# Substitutions in a minibinder against a DUF721 domain-containing protein

The binder covers a largely helical surface of the DUF721 domain-containing protein from *Luteibaculum oceani*. Leucine, isoleucine, valine and tyrosine side chains make much of this surface nonpolar, while lysines and glutamates add charged patches. The binder is an 82-residue miniprotein that meets the site with two helices.

Target sequence: MLFTLSIKRQNSEPLGAVIKRLLKAYRLNDKYYKVAIEEEWKQLMGPLITKHTESIYYKEGKLVIKLSSAVLRQELSFGKEKIMRSINKALGEPIIKTVELR

Starting binder sequence: DEEEEEEEEEAEESSLKILHSAVKMLEKIDKKMKEVEKKLKKSKDEEEKKELKKQLEQLEEQREALEKFIAILIAYVNQFSQ

The two are predicted to dock like this:
């Protein structure tokens, strides 16, 4: 009848914090957040912008998005902070500190 | 060798997508539990309280199962990092 440590700590520690500590301990946090950011980017921007997204790179707070359209890159550069806030909100935490469009 | 590495990378990526979905689901369960707890605190109807307590118990069971699934998935994904 023993359960995980996360169940024992539900009243004193947020559940998401335990999972995030596990990801960091296994050195999976950047890989996990890259995939999570890709999924949220598709939801936020829609299929047209996603189709023009060549690559997404994430490491230690830095998000770099490579776009195949110079026009789109220029348009999105105006809203970099809004993009950052929207994705961080969807992930429930401010894991993105800077955004670079290339 | 190259095919095996590509298959592992696809499995890792697919598993991380499932993990992200599971984490979002866990957050929805936590949010729902907070809503039910708030209603339970305000309720003056004993039959409503009984139903709300039952809902909390069911949500706790769902959360526990999801936590176990997430732990297994993290351990599975970790094998690709070694």
């Amino acid at each position: 009848m023993l359960f995980t440590l996360s169940i024992k700590r539900q009243n004193s520690e947020p559940l998401g914090a335990v999972i995030k500590r596990l990801l960091k301990a296994y050195r999976l946090n950047d890989k996990y957040y890259k995939v999570a950011i890709e999924e949220e980017w598709k939801q936020l921007m829609g299929p047209l912008i996603t189709k023009h997204t060549e690559s997404i790179y994430y490491k230690e707070g830095k998000l770099v998005i490579k776009l195949s359209s110079a026009v789109l890159r220029q348009e999105l550069s105006f809203g970099k902070e809004k993009i950052m806030r929207s994705i961080n909100k969807a992930l429930g935490e401010p894991i993105i500190k800077t955004v670079e469009l290339r | 060798d190259e095919e095996e590495e590509e298959e592992e990378e696809e499995a890792e990526e697919s598993s991380l997508k499932i993990l992200h979905s599971a984490v979002k689901m866990l957050e929805k369960i936590d949010k729902k539990m907070k809503e039910v707890e708030k209603k339970l605190k305000k309720s003056k109807d004993e039959e409503e309280k009984k139903e709300l307590k039952k809902q909390l118990e069911q949500l706790e069971e769902q959360r526990e199962a999801l936590e176990k699934f997430i732990a297994i998935l993290i351990a599975y994904v970790n094998q690709f990092s070694q």

All structures and binding outcomes here are computed predictions, with no experimental measurements behind them. Each variant is made from the best design so far, called the template, and compared with it. Substitutions always refer to the binder.

## I70R

Binder I70, in helix 2, rests against target I19. Against the template, the I70R variant loses heavily on predicted affinity. No reliable bound arrangement emerges, so the arginine's contacts are unknown. A likely reason is that a charged group gives up favorable interactions with water on entering a nonpolar site and receives little in return. The starting design remains the template.

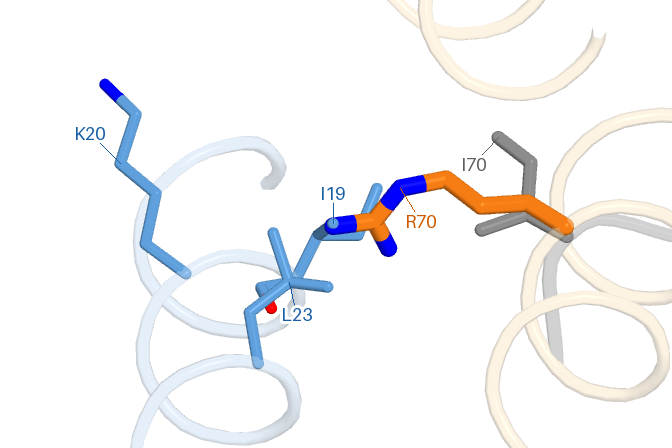
I70R laid onto the template's pose near target I19, K20 and L23, with the old side chain in gray, the new one in orange and target residues in blue. Here and below, any dashes link polar atoms that lie close in one sampled model; some don't hold up in repeat predictions, and the text doesn't count them.

## E13V/L16P/K17E/E67N

In binder helix 1, E13 lies near the like-charged target E38, L16 contacts target K31, Y32 and V35, and K17 touches target V35 and forms a salt bridge with target E39. Binder E67, in helix 2, meets target L15. Under E13V/L16P/K17E/E67N, modelled binding to the target is far worse.

The variant cannot be placed on the target with confidence and is discarded. Proline may disrupt helix 1, and the charge reversal at position 17 would set one glutamate against another, but the loss cannot be assigned to any single substitution.

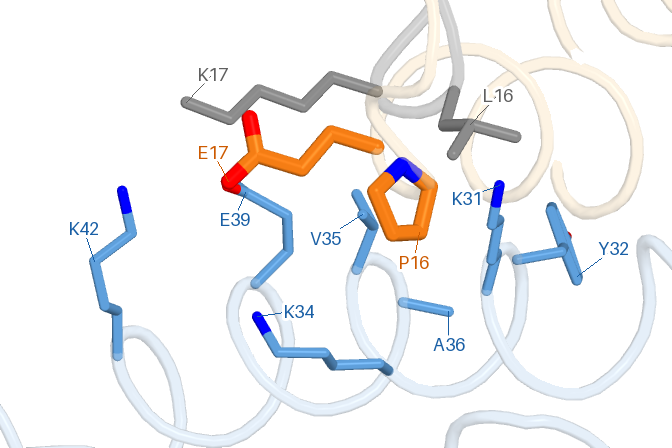
L16P and K17E laid onto the template's pose, near target residues including K31, Y32, V35, E39 and K42.

## R63N

Binder R63, in helix 2, lies against target L15. As a result of R63N, predicted affinity toward the target is neither gained nor lost. The shorter asparagine makes no lasting contact, and binder E67 also loses touch with target L15. These contacts therefore appear to contribute little. The template is unchanged.

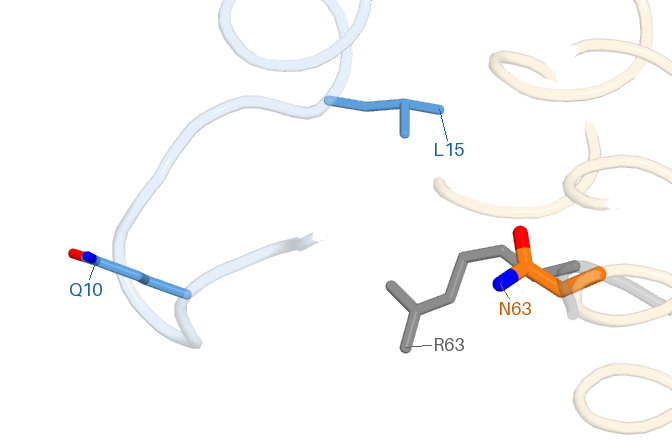
R63N with target Q10 and L15.

## S81F

Near the end of helix 2, binder S81 only grazes target L28 and K31. As long as S81F is included, the binder is expected to underperform the template. The phenylalanine does settle against both residues, so the contacts do not explain the loss. A fuller interface is not necessarily a more favorable one, and the serine stays.

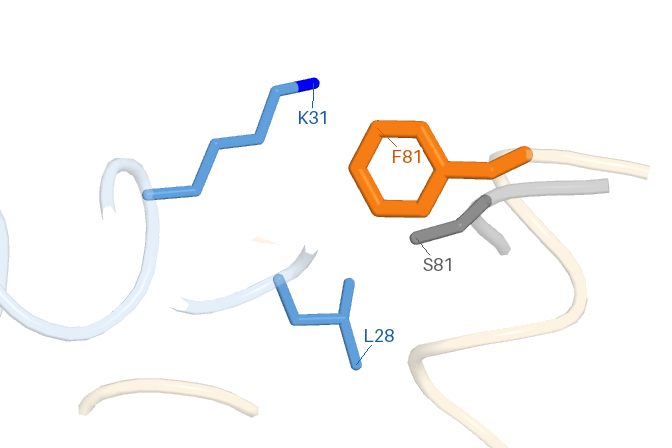
S81F with target L28 and K31.

## L16M/K24R/R63W/E67P

Binder L16 contacts target K31, Y32 and V35, binder K24 pairs with the charge of target E40, and binder R63 and E67 both touch target L15. With L16M/K24R/R63W/E67P, predicted binding weakens.

Binder M16 additionally reaches target L28, and binder V23 meets target Y32. Binder W63 keeps target L15 and, with binder M33 and E37, engages target R9, while binder P67 touches target L5. However, binder R24 merely brushes target A90, the salt bridges to target E39 and E40 disappear, and binder H20 loses its hydrogen bond to target E40. These polar losses, or strain from a proline within helix 2, may outweigh the new contacts. None of the substitutions is carried forward.

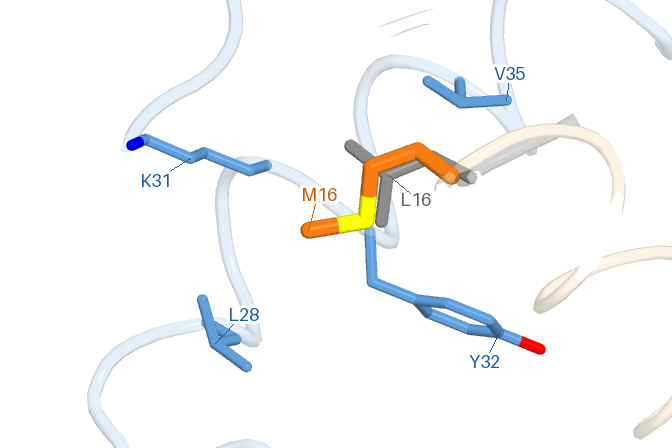
L16M with target L28, K31, Y32 and V35.

## N78H

Binder N78, late in helix 2, sits against target Y26. One would expect the N78H variant, compared with the template, to bind the target about as tightly. Histidine preserves the contact and adds a hydrogen bond to the backbone of target Y26, while binder E67 picks up target I7. The new hydrogen bond may simply replace one with water, giving little net benefit. The template keeps its asparagine.

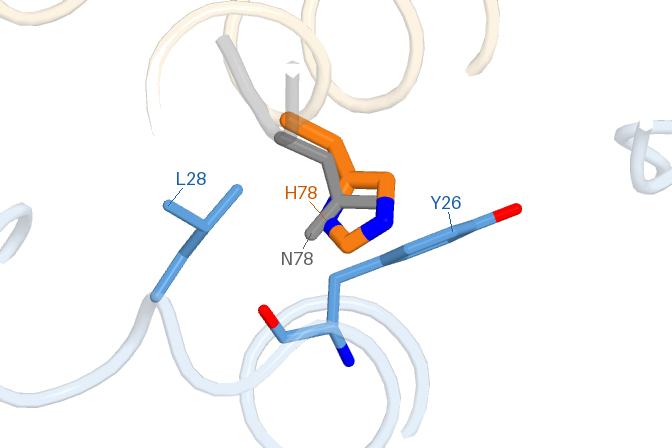
N78H with target Y26 and L28.

## E27S

Binder E27, in helix 1, makes only glancing contact with target L91. Against the template, the E27S variant ties on predicted affinity. Serine has no persistent partner on the target, which suggests that the glutamate is peripheral and that little is given up by shortening it. The substitution is not adopted.

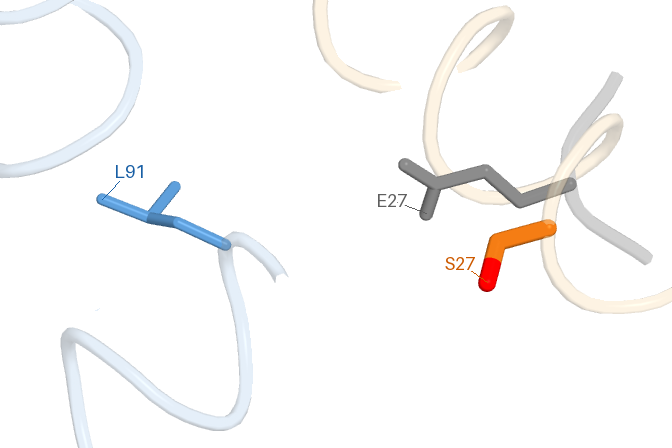
E27S with target L91.

## E12Y

Binder E12, in helix 1, forms a salt bridge with target K31. Under E12Y, computed binding to the target is worse. The tyrosine lies against that lysine, and binder K24 gains packing against target E40. A neutral ring cannot supply the opposite charge, however, and the lost ion pair is probably worth more than the added packing. The glutamate is retained.

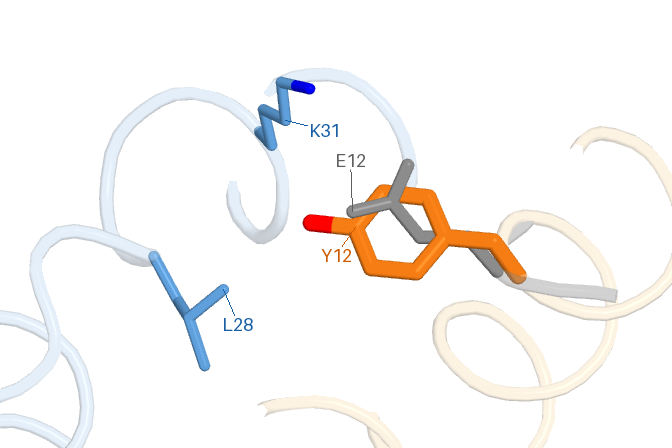
E12Y with target L28 and K31.

## L16R

Binder L16 is seated among target K31, Y32 and V35. As a result of L16R, a great deal of predicted affinity toward the target is lost. The modelled complex is too uncertain to assign contacts. Arginine would bring a positive charge onto a mostly nonpolar patch and close to a target lysine, either of which could be costly. The template keeps its leucine.

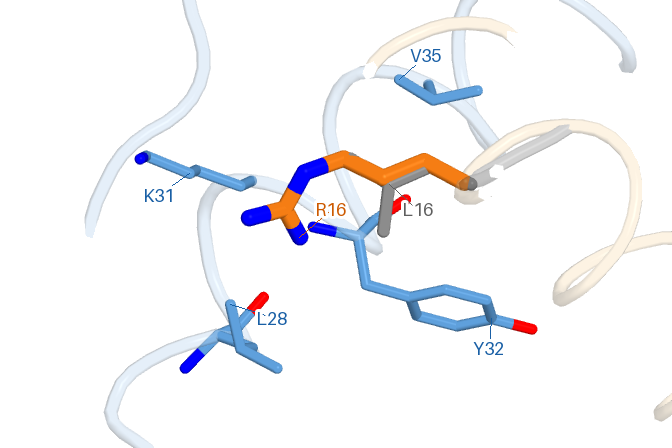
L16R laid onto the template's pose, with target L28, K31, Y32 and V35.

## L19Q

One turn further along helix 1, binder L19 leans on target Y32. As long as L19Q is included, the binder is predicted to fall far short of the template. No dependable binding mode is found, and the variant is dropped. Glutamine is roughly the size of leucine, so polarity is the likelier cause: an amide buried here may lack hydrogen-bonding partners.

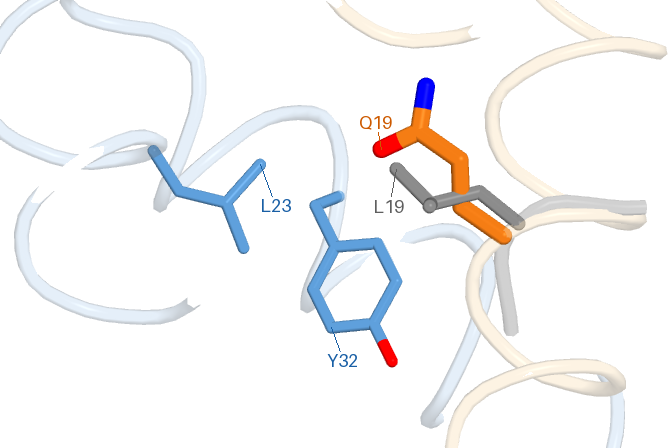
L19Q laid onto the template's pose, with target L23 and Y32.

## I74Y

Binder I74, in helix 2, fits against target L22, L23 and Y26. With I74Y, predicted binding weakens sharply. The variant has no well-defined position on the target. Tyrosine is longer than isoleucine, with a rigid ring and a polar hydroxyl, and it plausibly cannot fit among these residues without forcing the helices apart. The starting design is still the template.

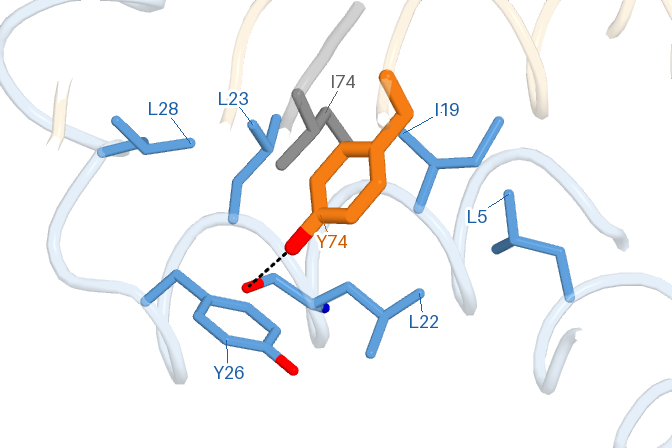
I74Y with target residues including I19, L22, L23, Y26 and L28.

## I70M

The β-branched binder I70 has target I19 as its partner. One would expect the I70M variant, compared with the template, to bind the target more tightly. Methionine keeps the same partner, but the binder shifts on the surface: its K24 gains a hydrogen bond to the backbone of target A90, and its I74 now reaches target I19.

A flexible, unbranched side chain may let the helices settle more favorably. Arginine is also long and flexible, so the contrast with I70R suggests that the residue must remain nonpolar as well. The I70M variant becomes the template.

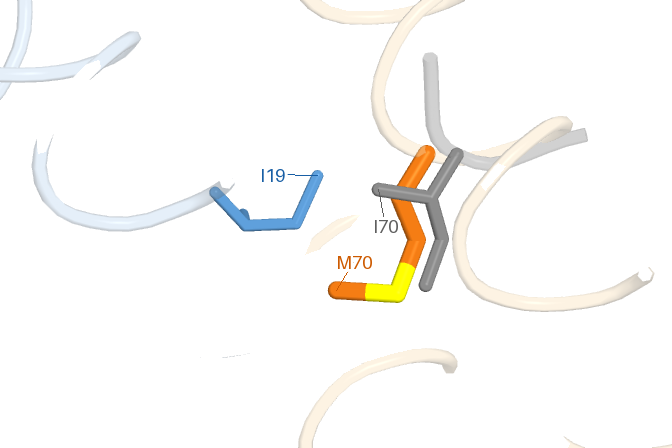
I70M with target I19.

## I74V

In the new template, binder I74 touches target I19, L22, L23 and Y26. Against this template, the I74V variant ties on computed affinity. Valine, one carbon smaller, gives up target I19 but holds the others. Taken with I74Y, this suggests that the site tolerates a slightly smaller aliphatic residue far better than a large aromatic one. The template does not change.

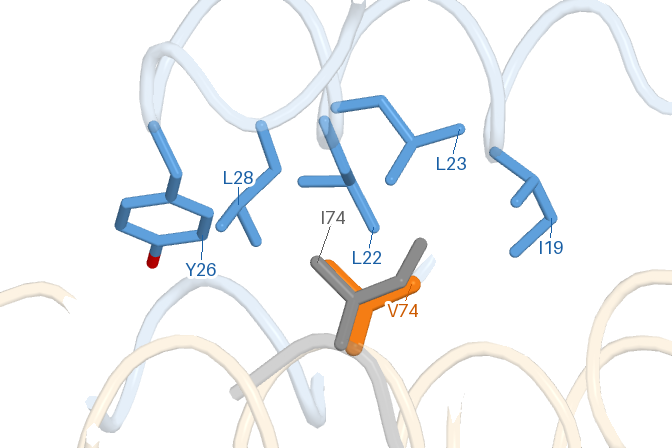
I74V with target I19, L22, L23, Y26 and L28.

## L16F/K53E/R63T/I74V

Binder L16 contacts target K31, Y32 and V35. In binder helix 2, K53 has no regular contact with the target, R63 now only skims target L15, and I74 meets target I19, L22, L23 and Y26. Under L16F/K53E/R63T/I74V, predicted binding to the target is better.

Binder F16 keeps the leucine's partners and extends to target L28. Binder E53 and T63 are as little engaged as their predecessors, and V74 again lets go of target I19. Elsewhere, binder L19 gains target L23 and binder D30 gains target L15.

Since I74V alone is neutral, broader nonpolar coverage by the phenylalanine is a plausible contributor. No variant isolates it, however, and methionine also reaches target L28 in a combination that fares worse. All four substitutions enter the template together.

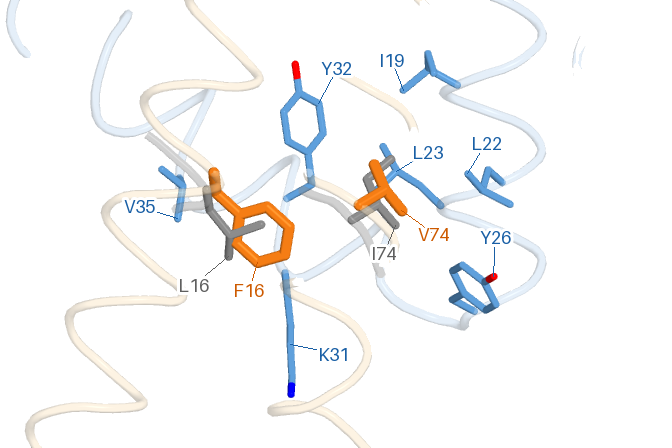
I74V and L16F with target I19, L22, L23, Y26, K31, Y32 and V35.

## N78H revisited

Binder N78 still rests on target Y26 in the updated template. As a result of N78H, modelled affinity toward the target is essentially unchanged. Histidine keeps that contact, this time without the backbone hydrogen bond. The similar outcome in both backgrounds suggests that either side chain covers the tyrosine adequately. Asparagine is kept.

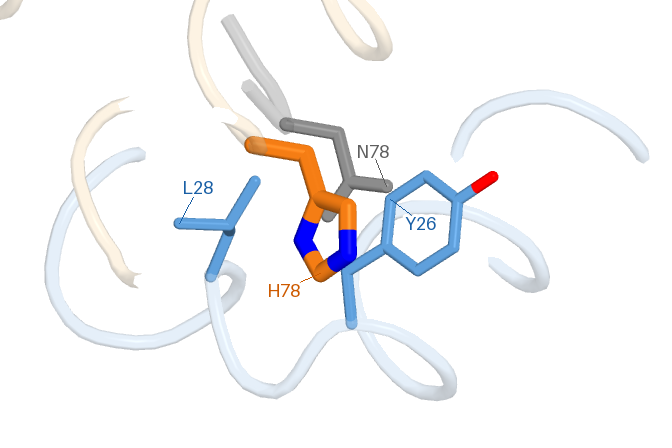
N78H in the updated template, with target Y26 and L28.

## V23L

Binder V23, in helix 1, now scarcely reaches target Y32. As long as V23L is included, the binder is predicted to outbind the template. Leucine makes full contact with the tyrosine, although binder K24 loses its hydrogen bond to the backbone of target A90. The longer nonpolar side chain probably fills space that valine leaves open, more than repaying that loss. This variant becomes the template.

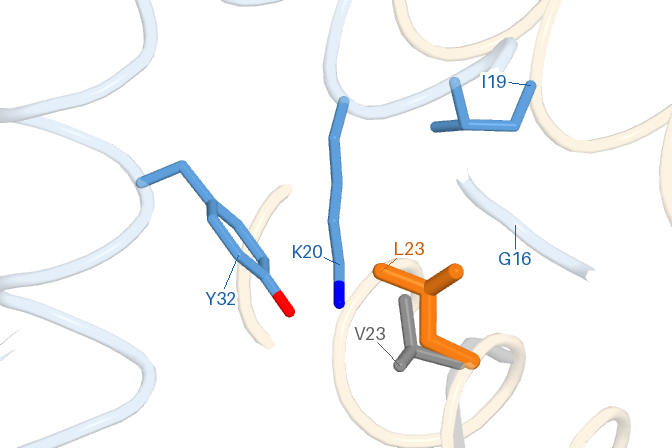
V23L with target G16, I19, K20 and Y32.

## The resulting design

The best design overall carries L16F/V23L/K53E/R63T/I70M/I74V. It is predicted to bind far better than the starting design, and its interface is modelled with confidence.

Final binder sequence: DEEEEEEEEEAEESSFKILHSALKMLEKIDKKMKEVEKKLKKSKDEEEKKELEKQLEQLEEQTEALEKFMAILVAYVNQFSQ

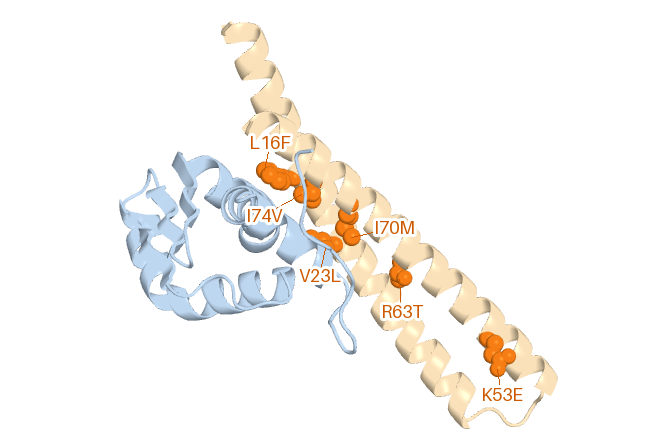
The whole final complex, with the target in pale blue, the binder in pale orange and the side chains that differ from the start as orange spheres.

## What the target asks of a binder

The predictions favor a nonpolar face built from both binder helices. On helix 1, positions 16, 19 and 23 gather around target Y32, with phenylalanine, leucine and leucine in the best design. On helix 2, they favor methionine at position 70 against target I19, and isoleucine or valine at position 74 against target L22, L23 and Y26. Binder L26 and V77 extend this face to target L15 and L28, respectively, though neither is varied.

Around this core, the favored designs keep complementary polar residues. Binder E12 pairs with target K31, binder K17 with target E39 and binder K24 with target E40, while binder H20 forms hydrogen bonds with target Y32 and E40. Of these, only position 12 is tested alone. Binder positions 27, 63 and 78 appear indifferent to the single substitutions tried.

The predictions argue most strongly against arginine or glutamine in the nonpolar face, as tried at positions 16, 19 and 70, and against a ring as large as tyrosine at position 74. They also disfavor phenylalanine at position 81 and trading the salt bridge at position 12 for aromatic packing. Proline within either helix and charge reversal at position 17 look unpromising too, although that evidence comes only from combined substitutions.